Student: How does a nanobody grip a surface where greasy side chains and exposed backbone lie among charged groups? The target is aminodeoxychorismate synthase component 2 from Bacteroidota: MNLSEVYHGVSTSIALVQPVSGKSEKLFQGLPERIEVGRYHSWIVIDENFPASLEVTARDEHGYIMALQHKQFDVQGVQFHPESVLTPDGETIMRNWLR

The starting nanobody is: QVQLVESGGGSVQAGGSLRLSCAASGYTFSIAMMGWFRQAPGKEREGVAALSRDGRYTYYADSVKGRFTVSLDNAKNTVYLQMNSLKPEDTALYYCAALQLGFFGRSPPDFPGYWGQGTQVTVSA

In silico complex, binder last:
């Protein structure tokens, strides 16, 4: 057991969101509509001044933006740590990113 | 903002080896994962290999498993792709890419992730 693993984040439930552009979503392919993710910071992304080039792909249970993608280019962003032990589906997310 | 610069491409004969480098600079703490993609002429871009920032997870396309190794030097914010037993089918423009965390503040940037310019790898029979 790795005893240096220090729990600094929180497990958060996120819901997948259909992209408004109609572009297919990449990162969450094959995952259920709701997954658990680890976040280590309390920073949030809100809809205020949200860039027109981006679209939401996941939100937490409070409605805060947890994932986004560019409407045209193969570019994604997340507000959680795919690499965390608190993100059980992290391997699937990484495999999907590579597609 | 993150900048990615690839290097290490070149020409080799089949069976040879190359090592690609991708140096990241800027707000590198915003990087969750780094990876390598490639695009051959007339083909769609495909993912080759990637690893998480902490090195816990690494992933390889089936076509390169056992031949390519991805690694990270956190002190230099540089990801490497060691390519061994190269085949003509590996000929492509190789790109480094990053999956960004949006921890820059409350609003995401217009371009939350970036691709490098690419480095050419050519493998002759």
């Amino acid at each position: 057991m790795n005893l240096s693993e220090v729990y600094h984040g929180v497990s958060t439930s996120i819901a997948l969101v259909q992209p408004v552009s109609g572009k297919s979503e990449k990162l969450f392919q094959g995952l259920p509509e709701r997954i658990e993710v680890g976040r280590y910071h309390s920073w949030i992304v809100i809809d205020e001044n949200f860039p027109a080039s981006l679209e939401v792909t996941a939100r937490d249970e409070h409605g805060y933006i947890m994932a986004l993608q560019h409407k045209q280019f193969d570019v994604q962003g997340v507000q959680f740590h795919p690499e965390s032990v608190l993100t059980p589906d992290g391997e699937t997310i990484m495999r999907n990113w590579l597609r | 903002q993150v900048q990615l610069v690839e290097s290490g491409g070149g020409s080799v004969q089949a069976g040879g080896s190359l090592r690609l480098s991708c140096a990241a600079s800027g707000y590198t703490f915003s990087i969750a994962m780094m990876g390598w993609f490639r695009q051959a002429p007339g083909k769609e871009r495909e993912g080759v290999a990637a690893l998480s920032r902490d090195g816990r997870y690494t992933y390889y396309a089936d076509s390169v498993k056992g031949r390519f190794t991805v690694s990270l030097d956190n002190a230099k914010n540089t990801v490497y792709l060691q390519m061994n037993s190269l085949k003509p089918e590996d000929t492509a423009l190789y790109y480094c890419a990053a999956l960004q965390l949006g921890f820059f503040g409350r609003s995401p940037p217009d371009f939350p992730g970036y691709w490098g310019q690419g480095t050419q790898v050519t493998v002759s029979a």

Tutor: It has to cover nonpolar surface without stranding polar groups away from water. All structures and outcomes here are computed, with no binding measured. Numbering runs sequentially along each chain, without an antibody scheme, and each mutant is built on and compared with the incumbent, the best design so far.

Student: In CDR3, G102 makes backbone hydrogen bonds to target V78 and Q79, while F104 grazes target W43. Is predicted binding after G102I+F104D up, down or flat?

Tutor: Up, and both changes stay. I102 keeps those bonds and packs against target L68, G77, V78 and Q79, probably filling space glycine left empty. D104 makes little contact, though neither change is isolated.

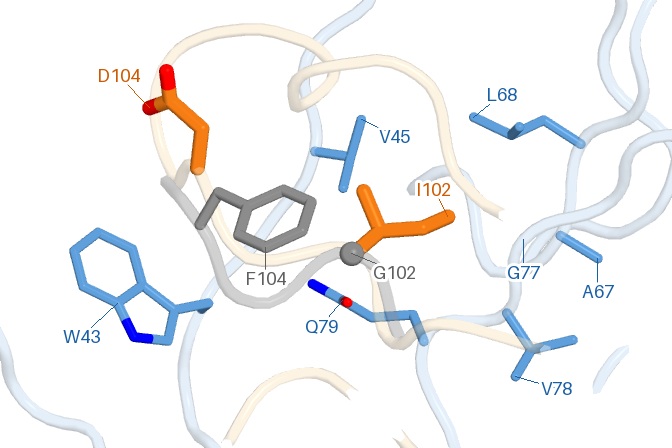
G102I+F104D beside target W43, L68, V78 and Q79, with old side chains gray, new ones orange and target residues blue. These views use one predicted model apiece and draw its polar contacts as dashes; only those that persist from model to model count as bonds in the text.

Student: A50 in CDR2 touches target L98, and F111 in CDR3 touches target H70. How would you rate A50W+F111Q for predicted binding?

Tutor: Harmful, most likely. W50 packs against target M94 and L98 and hydrogen-bonds to the M94 backbone, but Q111 finds no steady partner. Either crowding or the lost ring could be responsible.

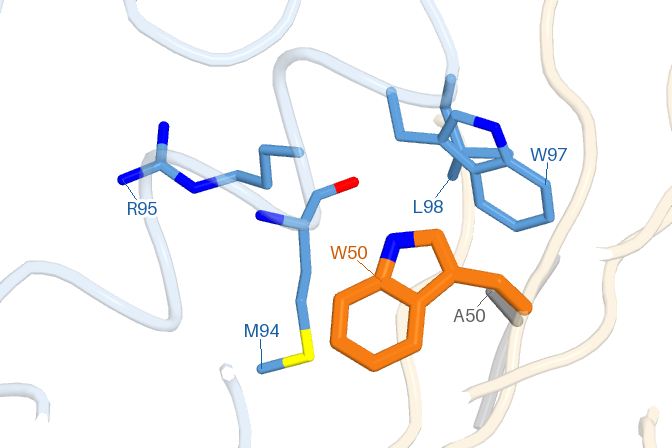
A50W beside target M94, W97 and L98.

Student: A97 in CDR3 rests on target W97. With A97I, is modelled binding tightened or loosened?

Tutor: Loosened, by the look of it. I97 still touches the tryptophan, but the binder's F37 no longer does, suggesting that the branched side chain disturbs their fit.

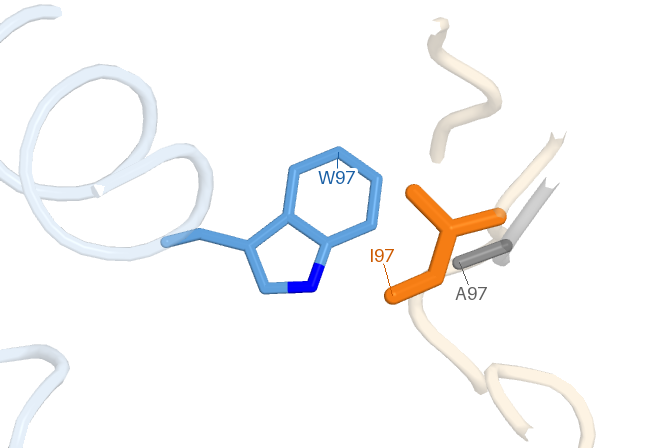
A97I beside target W97.

Student: Y59 in CDR2 lies against target R95 and L98. Would Y59F be expected to lose grip?

Tutor: No, its predicted grip tightens, making it the incumbent. F59 packs along target E91, M94 and R95, and the binder's A50 reaches target W97. Without its hydroxyl, the ring may settle better against the helix.

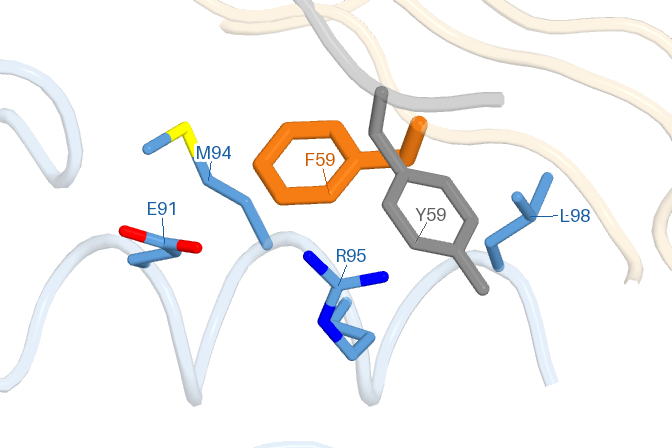
Y59F beside target E91, M94, R95 and L98.

Student: A32 in CDR1 brushes target P82, and P112 in CDR3 has no steady contact. Does A32L+P112I enhance predicted binding?

Tutor: Yes, and both carry forward. L32 meets target H81, I112 meets target F73, and the binder's L101 gains target Q79. Added nonpolar packing plausibly helps, though the credit cannot be divided.

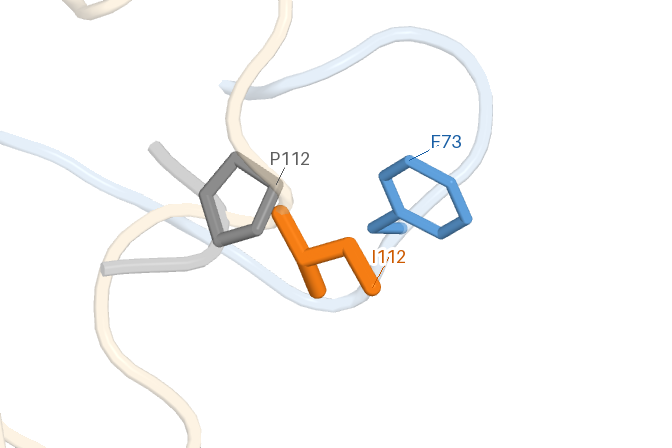
P112I beside target F73.

Student: G35 in CDR1 only skims target W97. Can G35L out-bind the incumbent in the model?

Tutor: No, it falls far short, and no reliable complex emerges. There is probably no room for leucine beside the tryptophan.

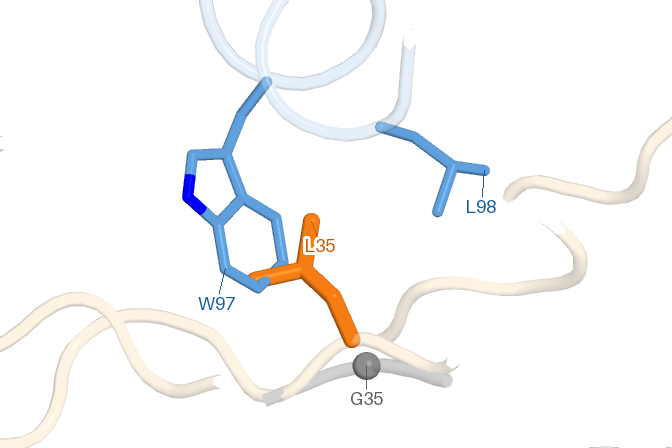
G35L laid onto the earlier design's pose, beside target W97 and L98.

Student: S107 in CDR3 has no lasting target contact. Up, down or flat for predicted binding after S107D?

Tutor: Flat, so serine stays. D107 also lacks a partner, and its charge presumably remains in water.

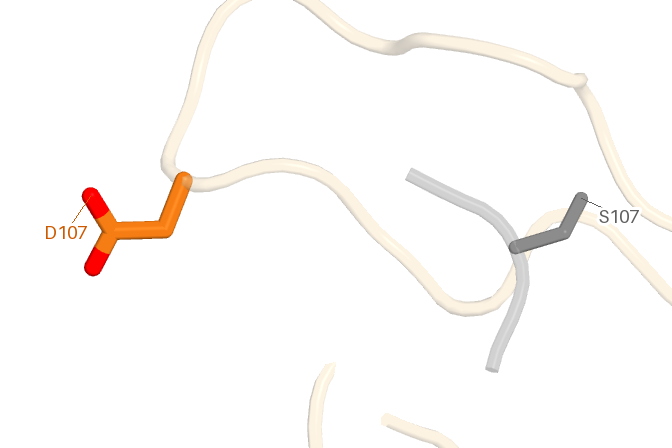
S107D, with the old binder laid onto the new pose and no target residue close enough to draw.

Student: M33 in CDR1 covers target M94 and W97, and F103 in CDR3 leans on target W43. What is your rating of M33G+F103W?

Tutor: Very harmful to predicted binding. Both new residues make only glancing contact, and the binder's A97 leaves target W97. Removing methionine probably opens a hole, although W103 may contribute.

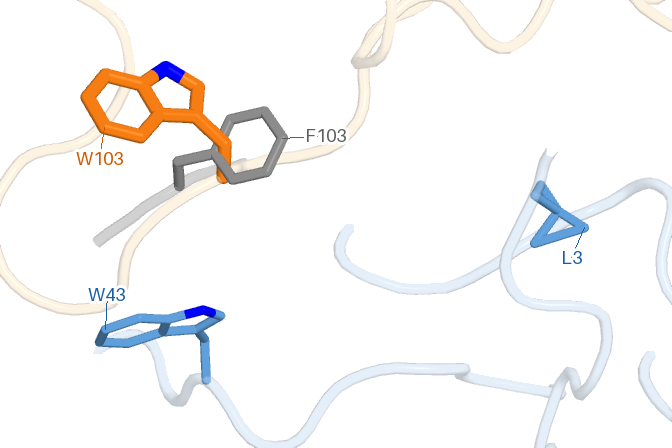
F103W beside target L3 and W43.

Student: F59 lies along target E91, M94 and R95. Does F59Y tighten or loosen modelled binding?

Tutor: It appears to loosen it. Y59 touches target M94 and L98 but gives up E91 and R95. This reversal supports the earlier preference for a ring without the hydroxyl.

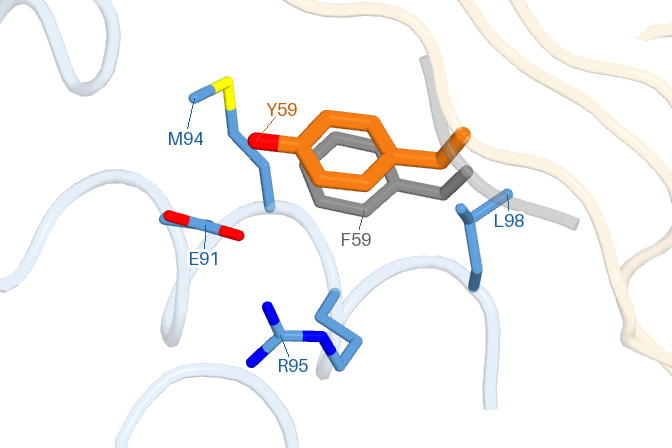
F59Y beside target E91, M94, R95 and L98.

Student: M34 in CDR1 grazes target W97, while F103 rests on target W43. Would M34L+F103V lose grip?

Tutor: No, its predicted grip is about the same, so the incumbent stays. L34 remains marginal and V103 loses W43, while the binder's S107 and P108 gain contacts around target N49 to P51. The ring seems dispensable, perhaps through compensation.

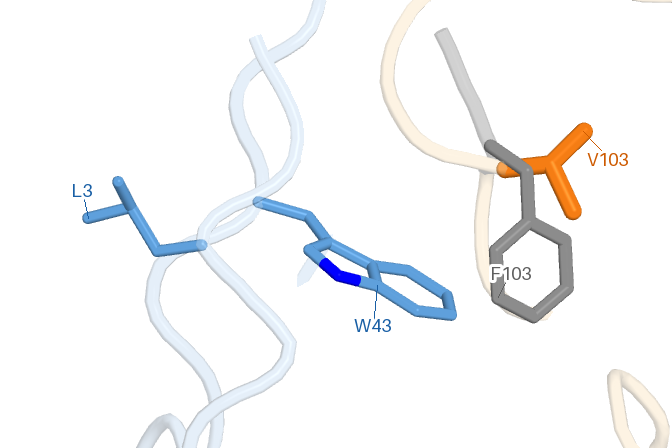
F103V beside target L3 and W43.

Student: Y57 in CDR2 spans target E83 and M94, and A97 touches target W97. Does Y57W+A97V enhance modelled binding?

Tutor: No, it reduces it sharply. W57 shifts to target G90, E91 and M94. V97 keeps target W97, but the binder's F37 and A50 lose it. Either enlargement might upset the fit.

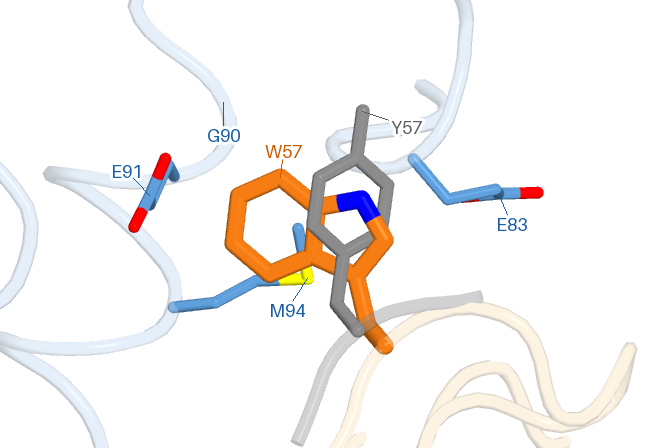
Y57W beside target E83, G90, E91 and M94.

Student: Y57 again starts on target E83 and M94, and A98 in CDR3 brushes target W97. Can Y57T+A98P out-bind the incumbent?

Tutor: No, it is predicted to fall short. T57 hardly reaches E83, P98 stays marginal, and the binder's R56 loses its hydrogen bond to the E83 backbone. The binder's A50 and A97 also leave target W97. Both ring loss and proline's rigid backbone are suspects.

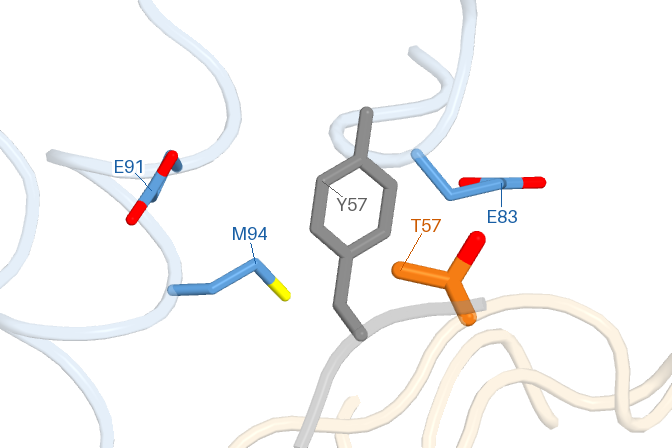
Y57T beside target E83, E91 and M94.

Student: What about A97V alone, where alanine meets target W97? Is computed binding up, down or flat?

Tutor: Far down. V97 holds that contact while the binder's F37 and A50 lose theirs, so valine alone could explain its paired mutant's decline. As with isoleucine, branching here seems to spoil the neighbors' packing.

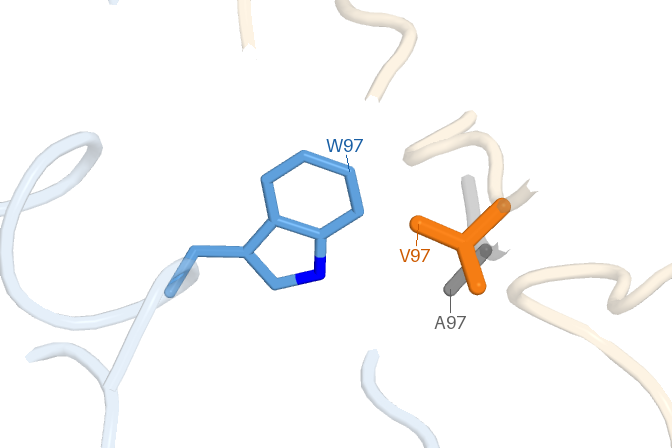
A97V beside target W97.

Student: In CDR3, L101 touches target Q79 and H81, and I102 nestles among target V45, A67, L68 and the strand around V78. How does L101K+I102N rate?

Tutor: Very harmful in the prediction, which finds no convincing arrangement. Burying charged or polar groups here would probably cost hydration with little return, but the changes are not separated.

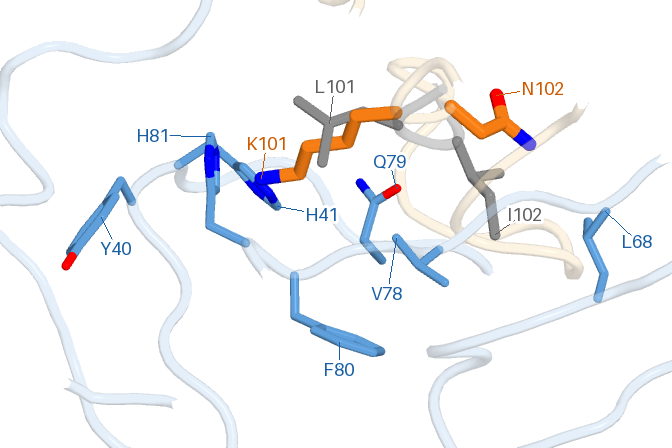
L101K+I102N laid onto the earlier design's pose, beside target L68, V78, Q79 and H81.

Student: L32 touches target H81, and L99 in CDR3 covers target Q76 and W97. Is modelled binding tighter or looser with L32A+L99S?

Tutor: Much looser, it seems, with no dependable pose. Earlier designs docked with A32, so I suspect chiefly the loss of leucine's cover over W97.

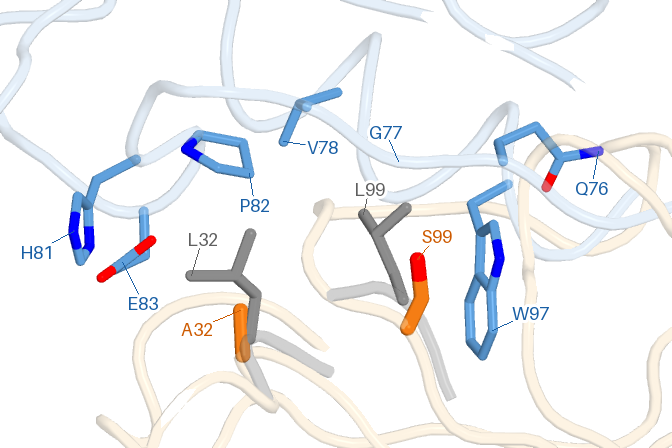
L32A+L99S laid onto the earlier design's pose, beside target Q76, H81 and W97.

Student: L32 sits against target H81, while D104 skims target I44 and V45. Would L32Y+D104Y lose grip?

Tutor: Yes, its predicted grip loosens greatly. Y32 packs widely and hydrogen-bonds to target H81 and the F80 backbone, while Y104 has no steady contact and the binder's L101 loses H81. These contacts do not readily explain so large a decline.

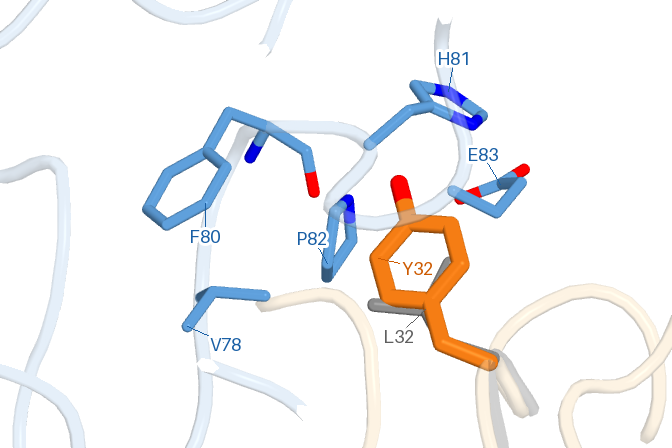
L32Y beside target V78, F80, H81, P82 and E83.

Student: Y57 rests on target E83 and M94, and I102 on the patch around target L68. Does Y57F+I102Y enhance predicted binding?

Tutor: No, it is essentially unaltered, and the incumbent remains. F57 keeps the same partners. Y102 retains the backbone bonds and reaches target V45, F50, L54 and L68, so this patch apparently accepts a ring too.

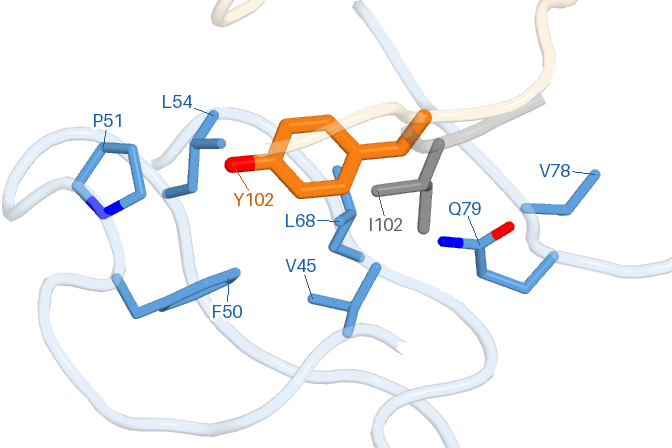
I102Y beside target V45, F50, L54, L68 and V78.

Student: With Y57 lying across target E83 and M94, can Y57D out-bind the incumbent?

Tutor: No, its predicted binding falls far short, without a trustworthy pose. Aspartate removes the ring and brings negative charge near target E83 and E91, probably adding repulsion to lost packing.

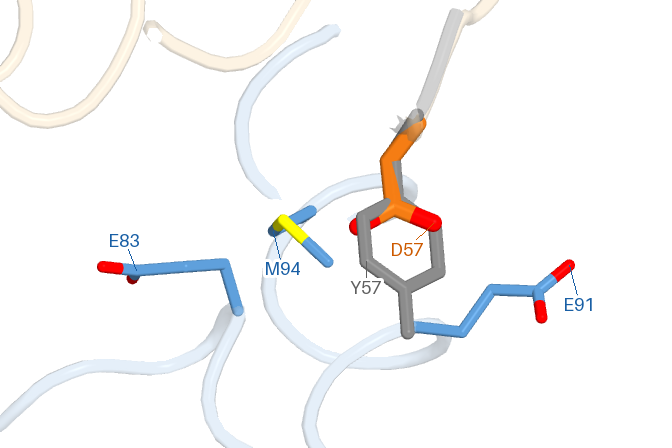
Y57D laid onto the earlier design's pose, beside target E83, E91 and M94.

Student: Which design comes out best?

Tutor: The one carrying A32L+Y59F+G102I+F104D+P112I, with a confidently modelled interface and far better predicted binding than the start: QVQLVESGGGSVQAGGSLRLSCAASGYTFSILMMGWFRQAPGKEREGVAALSRDGRYTFYADSVKGRFTVSLDNAKNTVYLQMNSLKPEDTALYYCAALQLIFDGRSPPDFIGYWGQGTQVTVSA

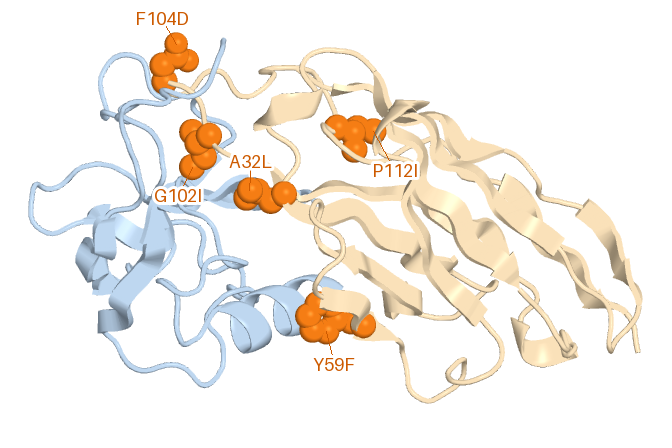
The final complex, target pale blue and binder pale orange, with side chains that differ from the start as orange spheres.

Student: What does this target want from a binder?

Tutor: The predictions favor close nonpolar packing around target M94, W97 and L98, supplied by binder M33, F37, A50 and L99, with G35 and A97 kept small. They favor phenylalanine over tyrosine at binder 59 and an aromatic ring at 57.

Along the target strand, the favored designs keep backbone hydrogen bonds from binder 100 and 102 to target V78, with a sizable hydrophobic side chain at 102. Binder L32, L101 and I112 extend the packing, although their support comes from paired changes. Binder 103 and 107 look more tolerant.

The predictions argue against added bulk at binder 35 or 97, aspartate at 57 and, less certainly, stripping 33 or putting polar residues at 99, 101 and 102.